# Tuning a minibinder against a molybdopterin synthase subunit

The target was the molybdopterin synthase sulfur carrier subunit from Scleractinia.

Target sequence: MEHVNNDSSEQVEVTVLFFAKSRELSEQRSAEIFIGKQLTGKDLISNIINNFPSLSGIQDSLVIAVNQNYIERDSLINFRGGEEVAVIPPISGG

Starting minibinder: MSALEEIIEMLKKAMDADGEEIIKEVEKIEKKINKELGDEVSEDLKKLLRIVKIAIKNYPPDSHEVVKILLQVLIEIAENLLKEEEEED

Predicted starting complex, target first:
């Protein structure tokens, strides 16, 4: 069975940084995950939630920054490996 | 007033600032943090402030909404650090 779409040659490693509530929910300050080389912001968030399901409750309001640049959900991002992906949770009730 | 209390007030002032004044306030906050907080305590604050600075510089017309969200998160982090500082047992 051929599944070239899941070939590891199409993935790179990035470091996810958790802040505030996302650090509490994930129970860690950072983690390394493998993601595709080209994702939208929506896809990136989905990948993060798949790797850290405890974050699913705040998924709709997360702010994501890649190498310190915030990412809109419709933006297309090209990953080379080694990027820092900041996961910044929303403030409830504000 | 403690350094964290001052930083929280400065962050709240930045929340009320318009346009380019936000970057001036953020730079004052960054200097205060560097001067008065230890590295471990300040690491999260510094990283988020750098994201704010880059957002303002790279996307000034479109960055104000995300900047306000980030400033609110910074206030929450600083308030939690202040709470920990006051709970000495």
């Amino acid at each position: 069975m051929e599944h070239v779409n899941n070939d590891s040659s199409e993935q790179v490693e990035v470091t996810v940084l958790f802040f505030a509530k996302s650090r509490e929910l994930s129970e860690q300050r950072s983690a390394e995950i493998f993601i595709g080389k080209q994702l939208t912001g929506k896809d990136l968030i989905s990948n993060i939630i798949n790797n850290f399901p405890s974050l699913s409750g705040i998924q709709d309001s997360l702010v994501i920054a890649v190498n310190q640049n915030y990412i809109e959900r419709d933006s297309l991002i090209n990953f080379r490996g080694g990027e820092e992906v900041a996961v910044i949770p929303p403030i409830s009730g504000g | 007033m403690s350094a964290l209390e001052e930083i929280i007030e400065m962050l709240k002032k930045a929340m009320d600032a318009d346009g380019e004044e936000i970057i001036k306030e953020v730079e004052k906050i960054e200097k205060k943090i560097n001067k008065e907080l230890g590295d471990e305590v300040s690491e999260d604050l510094k990283k988020l402030l750098r994201i704010v600075k880059i957002a303002i510089k790279n996307y000034p017309p479109d960055s104000h909404e995300v900047v306000k969200i980030l400033l609110q998160v910074l206030i929450e982090i600083a308030e939690n650090l202040l709470k920990e500082e006051e709970e000495e047992d």

All structures and all shifts in binding described here were computed, and none was checked by experiment.

## Helix 3 and the target's Gln68 and Phe19

The first mutant, I54N, was a better predicted binder than the starting design. Ile54, on helix 3 of the binder, had rested against the target's Gln68. Asparagine is similar in size but ends in a polar amide, which formed a hydrogen bond to the backbone of Gln68. This spot probably suited a hydrogen-bonding group better than a purely greasy one.

Elsewhere, the binder's Lys47 picked up a contact with the target's Leu17 and a salt bridge to its Glu84, while the binder's Gln72 eased away from the target's Ile91. The I54N design became the current lead.

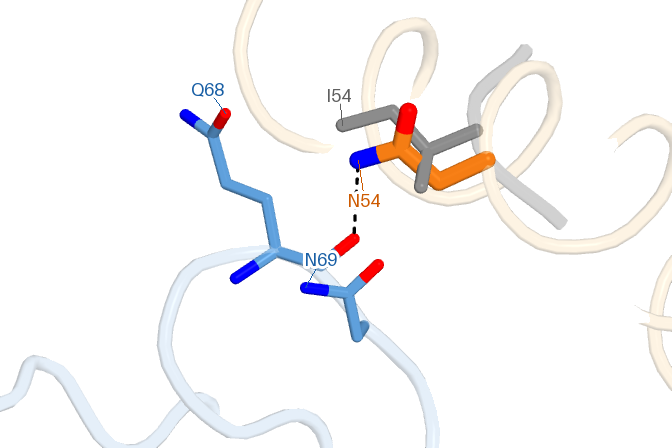
The I54N swap beside target residues Gln68 and Asn69, with the old side chain in gray, the new one in orange and the target's residues in blue. Only one of the repeated predictions is pictured each time, with dashes for its possible hydrogen bonds; some don't hold up in repeat predictions, and the text doesn't count them.

With K47M/L48E/N54Q, all on helix 3, predicted affinity fell sharply. In the current lead, Lys47 touched the target's Leu17 and Phe19 and paired with its Glu84, Leu48 lay against the target's Phe19 and Ile88, and Asn54 made its backbone hydrogen bond. The mutant could not be placed reliably on the target, so its contacts were unknown. Putting a charged glutamate against hydrophobic side chains was a plausible cause, although the three swaps could not be separated. None was kept.

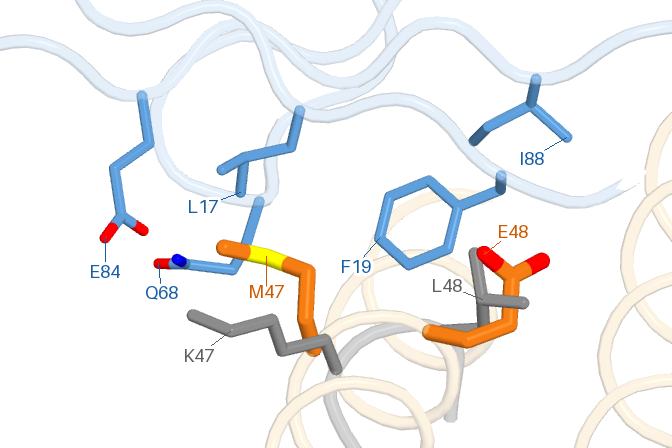
The K47M and L48E swaps, with target residues Leu17, Phe19, Gln68, Glu84 and Ile88.

K47R/L48Y/E76H underperformed the current lead in silico by a wide margin. It changed the same pair of binder residues facing the target's Phe19, along with Glu76 on helix 4, which had leaned on the target's Ile91. Again, no trustworthy model of the complex emerged. Arginine preserved the charge at position 47, but tyrosine is much bulkier than leucine and may not have fitted at position 48. With three simultaneous swaps, that remained a guess.

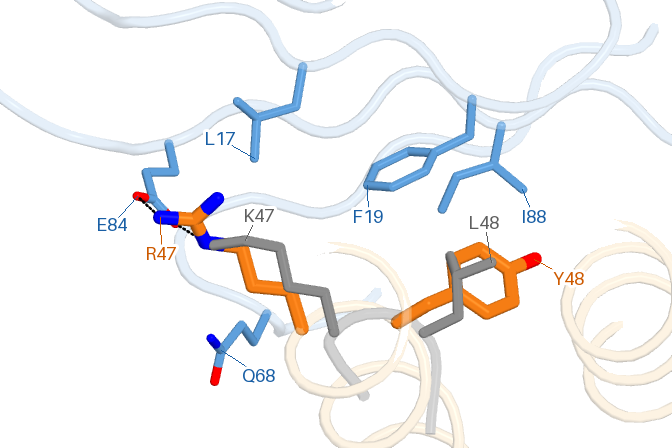
The K47R and L48Y swaps, shown with Leu17, Phe19, Glu84 and Ile88 of the target.

## Around the target's Ile88

V73D, on helix 4, was predicted to be severely damaging. The binder's Val73 had nestled against the target's Ile88 and Ile91. Aspartate still touched Ile88 and even made a hydrogen bond to the backbone of Ile91, while the binder's Lys47 lost hold of the target's Leu17 and Glu84. Stripping water from a carboxylate is costly, and in such hydrophobic surroundings the new hydrogen bond probably could not repay that cost. Valine stayed.

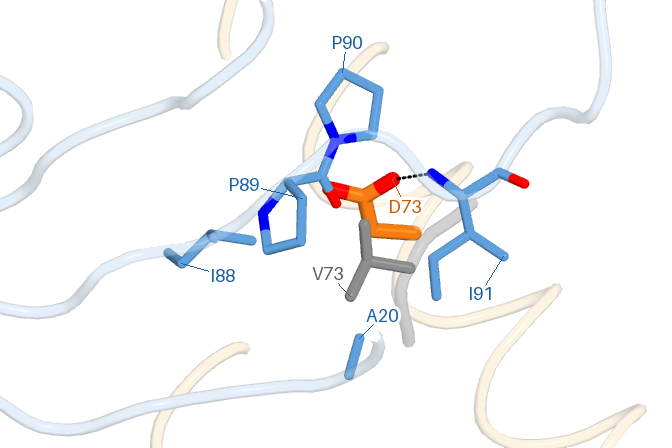
The V73D swap among target residues Ala20, Ile88, Pro89, Pro90 and Ile91.

Next came L70A, a far poorer predicted binder than the current lead. Leu70 had reached from helix 4 to the target's Ile88, whereas the short alanine made no lasting contact with the target.

Other contacts shifted too. The binder's Ile51, Gln72 and Ile77 settled onto the target's Ile88, Ile91 and Phe19, respectively, and the binder's Lys47 came off Phe19. These additions apparently did not make up for the missing leucine, which suggested that filling this particular space mattered more than collecting contacts around it.

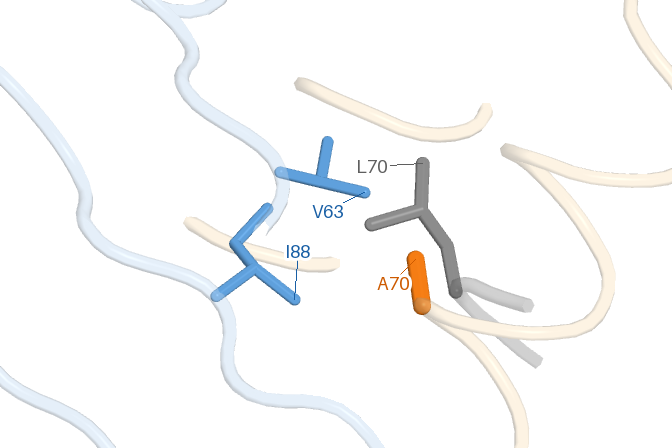
The L70A swap, with the target's Val63 and Ile88.

For D44N/L48V/Q72D, predicted affinity fell. On helix 3, Asp44 had touched the target's Phe19 and formed salt bridges with its Arg23 and Arg29. Neutral asparagine retained only the Phe19 contact. The shorter Val48 also stayed on Phe19 but no longer reached the target's Ile88.

On helix 4, Asp72 sat against the target's Ile91, which Gln72 had only grazed. The binder's Asn58 also lost a hydrogen bond to the target's Asn69. Both the missing charge pairing and the thinner hydrophobic packing could have contributed, and the mutant was dropped.

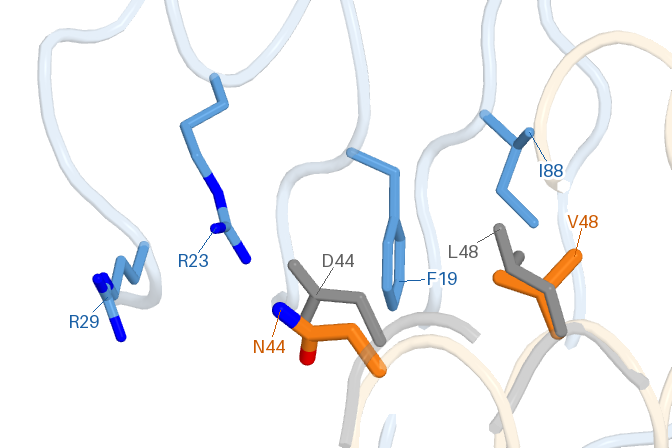
The D44N and L48V swaps near target residues Phe19, Arg23, Arg29 and Ile88.

## The target's Gln68, Tyr70 and Ile91

R50K was predicted to be tolerated, leaving binding about where it had been. Arginine and lysine at this helix 3 position both lay against the target's Gln68. Each is long, flexible and positively charged, and the contact seemed to need nothing unique to arginine. With no clear gain, the current lead kept Arg50.

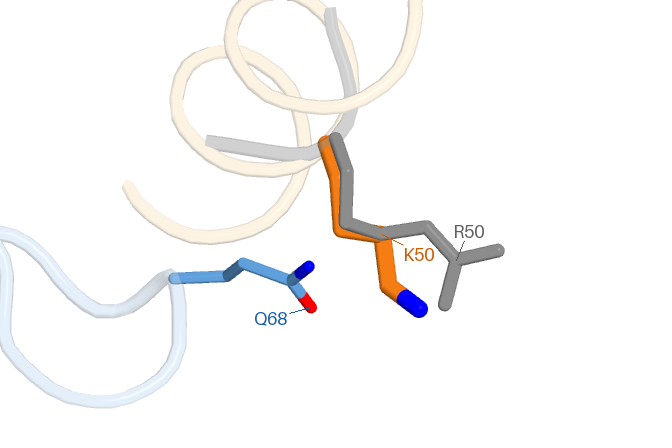
The R50K swap next to the target's Gln68.

The helix 4 mutant V66M was inferior by the score. Val66 had contacted the target's Tyr70, and methionine preserved that contact while extending to the target's Val63. The contacts alone did not explain the decline. One possibility was that a long, flexible methionine cost more to hold in place than a compact valine. The swap was not carried forward.

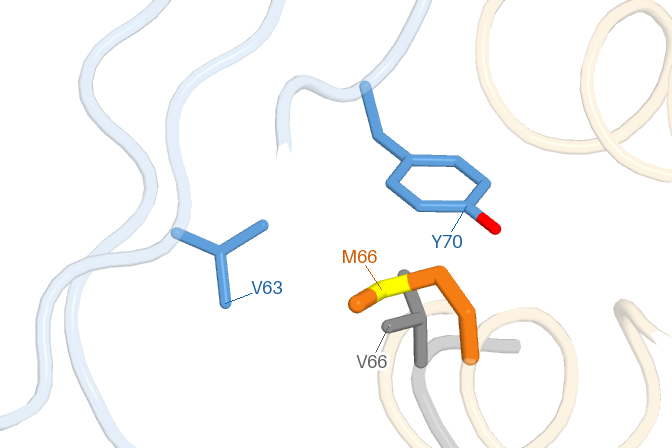
The V66M swap, with Val63 and Tyr70 of the target.

Predicted affinity dropped steeply with V73I. Like valine, isoleucine touched the target's Ile88 and Ile91, but the binder's Ile69, one turn away on helix 4, lost its contact with the target's Pro90. The extra carbon may have wedged the helix slightly off the surface. Taken with V73D, this suggested that position 73 was sensitive to size as well as polarity, and Val73 remained.

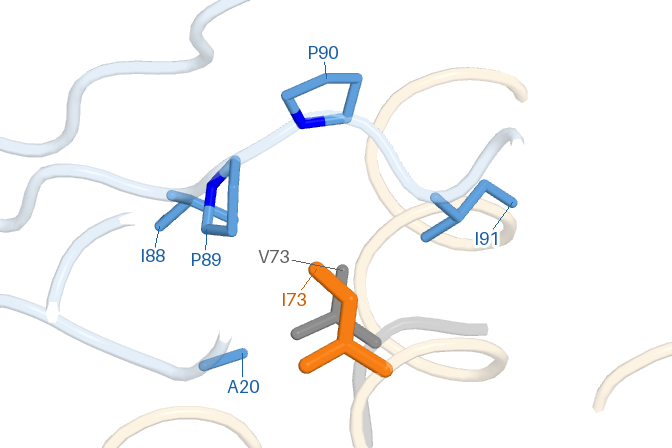
The V73I swap, drawn with target residues Ala20, Ile88, Pro89, Pro90 and Ile91.

## The charged surroundings of the target's Phe19

D44E underperformed the current lead in silico. Glutamate at this helix 3 position kept the contact with the target's Phe19 and the salt bridge to its Arg23, but the bridge to its Arg29 disappeared. The binder's Gln72 gained a contact with the target's Ile91. Because the charge was unchanged, geometry was the likely explanation: the shorter aspartate seemed to hold its carboxylate where both arginines could reach it.

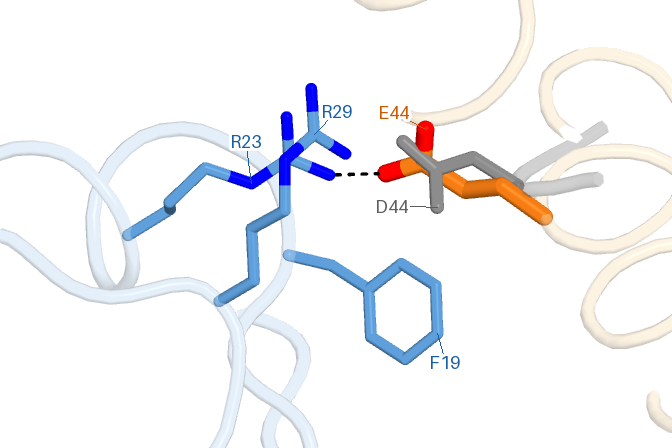
The D44E swap beside the target's Phe19, Arg23 and Arg29.

K47I, one turn along helix 3, was predicted to be advantageous. Lysine had touched the target's Leu17 and Phe19 and formed a salt bridge with its Glu84, while isoleucine contacted only Phe19. The gain was therefore not obvious from the contacts.

A branched hydrophobic side chain may have covered the aromatic ring more effectively, and a salt bridge made by a mobile lysine is often worth little when water competes for both charges. This mutant became the current lead, now carrying I54N/K47I.

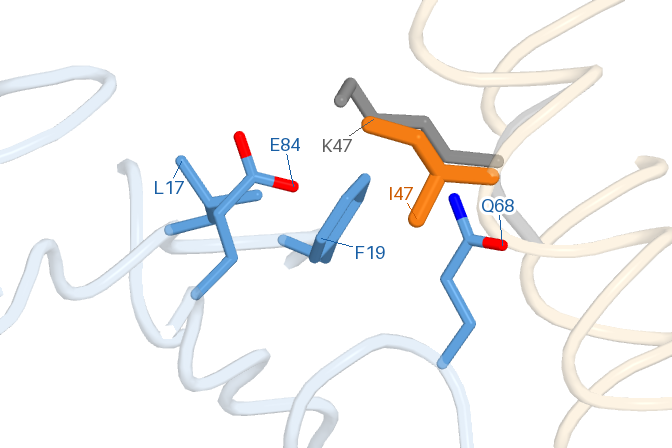
The K47I swap, with target residues Leu17, Phe19, Gln68 and Glu84.

## The binder's loop and the target's Asn69 and Tyr70

I33V/Y59H/N80E was a poorer predicted binder than the current lead. Binder positions 33, on helix 2, and 80, on helix 4, had no persistent contact with the target before or after the swaps. In the loop between helices 3 and 4, His59 met the target's Tyr70 as Tyr59 had, and the binder's Gln72 gained a contact with the target's Ile91.

These contacts offered no clear cause. The smaller, more polar histidine ring may have been a weaker partner for Tyr70, or the other swaps may have affected the binder's own fold. All three were discarded.

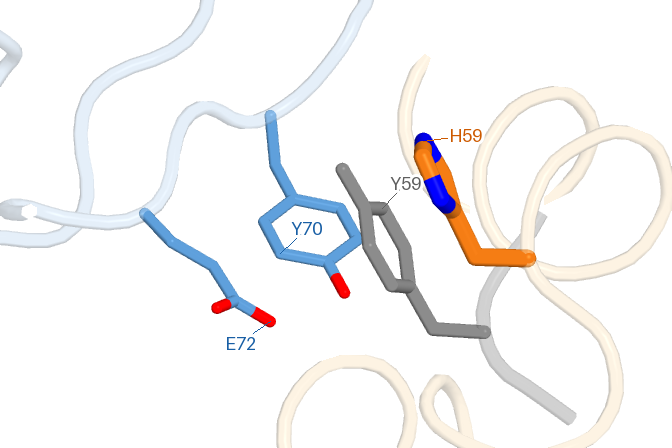
The Y59H swap near Tyr70 and Glu72 of the target.

With N58A/P61E/D89Q, predicted affinity rose. Asn58, at the end of helix 3, only brushed the target's Asn69 in the current lead, and alanine had no stable contact there. Binder loop positions 61 and 89 made no sustained contact with the target in either form.

The new contacts came from unchanged binder residues: Tyr59 reached the target's Glu72, and Val66 reached its Val63. Replacing a rigid proline or adding a helix-friendly alanine may have let the loop settle differently, but no single swap could be credited. All three joined I54N/K47I in the current lead.

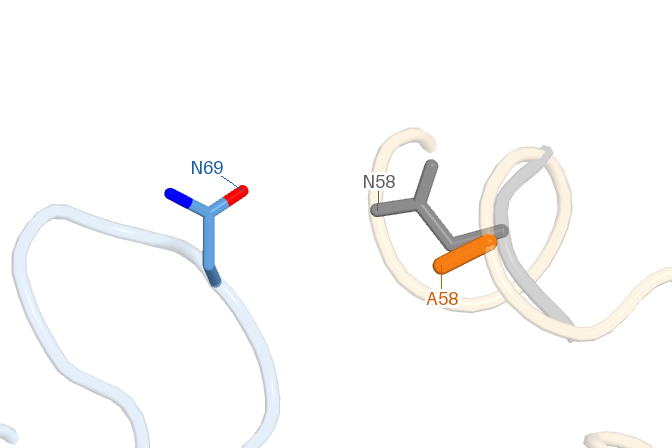
The N58A swap alongside the target's Asn69.

## Across the face of helices 3 and 4

D44S/I47V/I69V was far inferior to the current lead by the score. On helix 3, Ser44 still touched the target's Phe19, but offered only a hydrogen bond to its Arg23 where aspartate had made salt bridges to Arg23 and Arg29. The binder's Val47 stayed on Phe19 with a smaller side chain.

On helix 4, Ile69 had spanned the target's Val63 and Pro90, and valine reached only Pro90. The binder's Asn54 also lost a hydrogen bond that it had by then formed with the target's Asn69. Removing a charge and trimming hydrophobic bulk may both have hurt, though their shares were unknown. The current lead was unchanged.

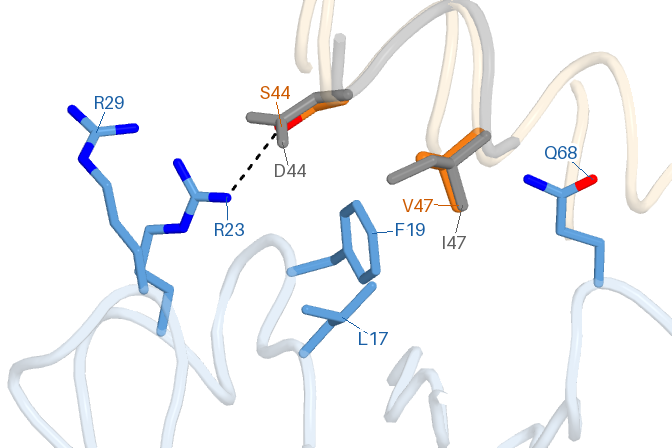
The D44S and I47V swaps, with target residues Leu17, Phe19, Arg23 and Arg29.

L70I performed about as well as the current lead in silico. Isoleucine on helix 4 met the target's Ile88 just as leucine had. Set beside L70A, this implied that the position needed enough hydrophobic bulk to reach the target but cared little about where the side chain branched. Leu70 was retained.

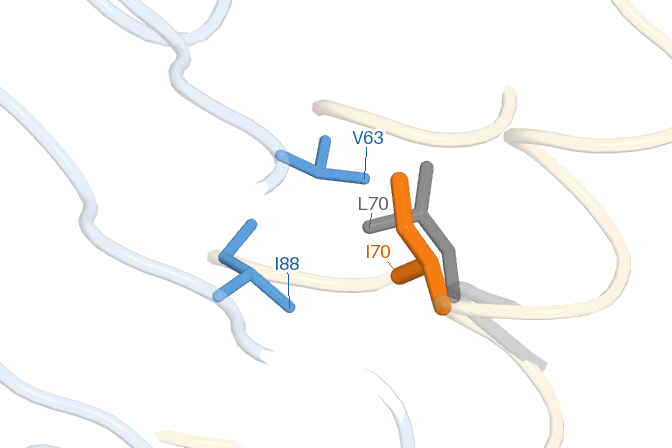
The L70I swap, shown with target residues Val63 and Ile88.

I51V left predicted affinity essentially level. From helix 3, both isoleucine and valine contacted the target's Ala65 and Gln68, so isoleucine's additional carbon appeared to contribute little here. The same small difference in size had mattered greatly at binder position 73, a reminder that a swap is only conservative if its surroundings allow it. Ile51 stayed in place.

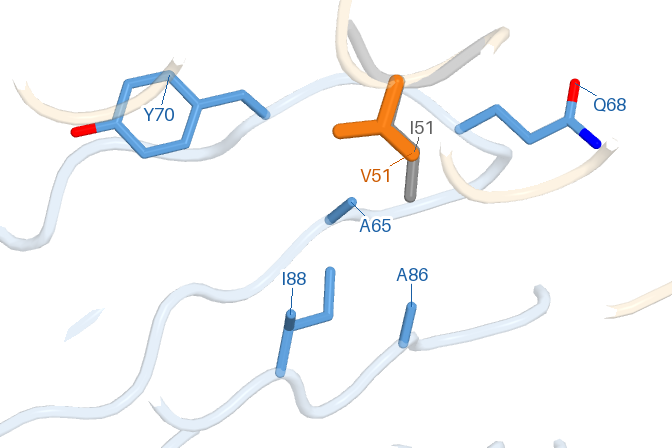
The I51V swap among the target's Ala65, Gln68, Tyr70, Ala86 and Ile88.

## The whole interface

The best design overall carried K47I/I54N/N58A/P61E/D89Q. It was a far better predicted binder than the starting design, and its interface was modelled with confidence.

Final sequence: MSALEEIIEMLKKAMDADGEEIIKEVEKIEKKINKELGDEVSEDLKILLRIVKNAIKAYPEDSHEVVKILLQVLIEIAENLLKEEEEEQ

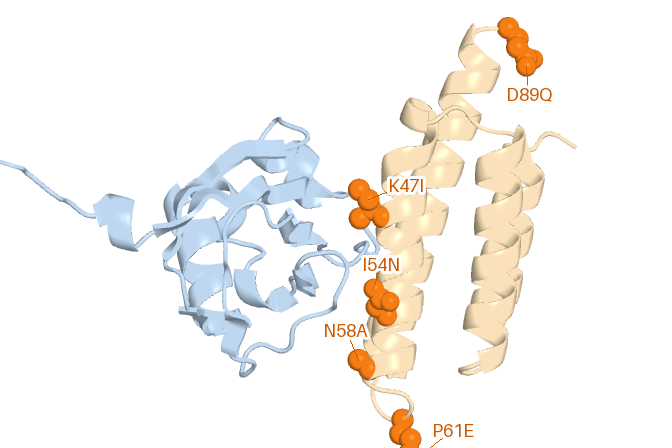
The final complex, with the target in pale blue, the binder in pale orange and the side chains that differ from the start as orange spheres.

The predictions favored a binder that covered the target's Phe19 and Ile88 with well-fitted aliphatic side chains: Ile47 and Leu48 on helix 3, and Leu70 and Val73 on helix 4. Position 70 accepted leucine or isoleucine, while valine was clearly the best of the residues tried at 73. Nearby, the binder's Val66 lay on the target's Val63 and Tyr70, its Ile69 on the target's Val63 and Pro90, and its Tyr59 on the target's Tyr70 and Glu72.

Among polar contacts, the predictions preferred a short acid at binder position 44 to pair with the target's Arg23 and Arg29, and asparagine at 54 to hydrogen-bond with the target's Asn69 and Gln68 backbone. Binder positions 50 and 51 were more relaxed, tolerating lysine and valine, respectively.

The single swaps argued against aspartate or isoleucine at 73, alanine at 70, methionine at 66 and glutamate at 44. The combined mutants added less certain warnings against removing the charge at 44, replacing Leu48 or Tyr59, and shortening Ile69.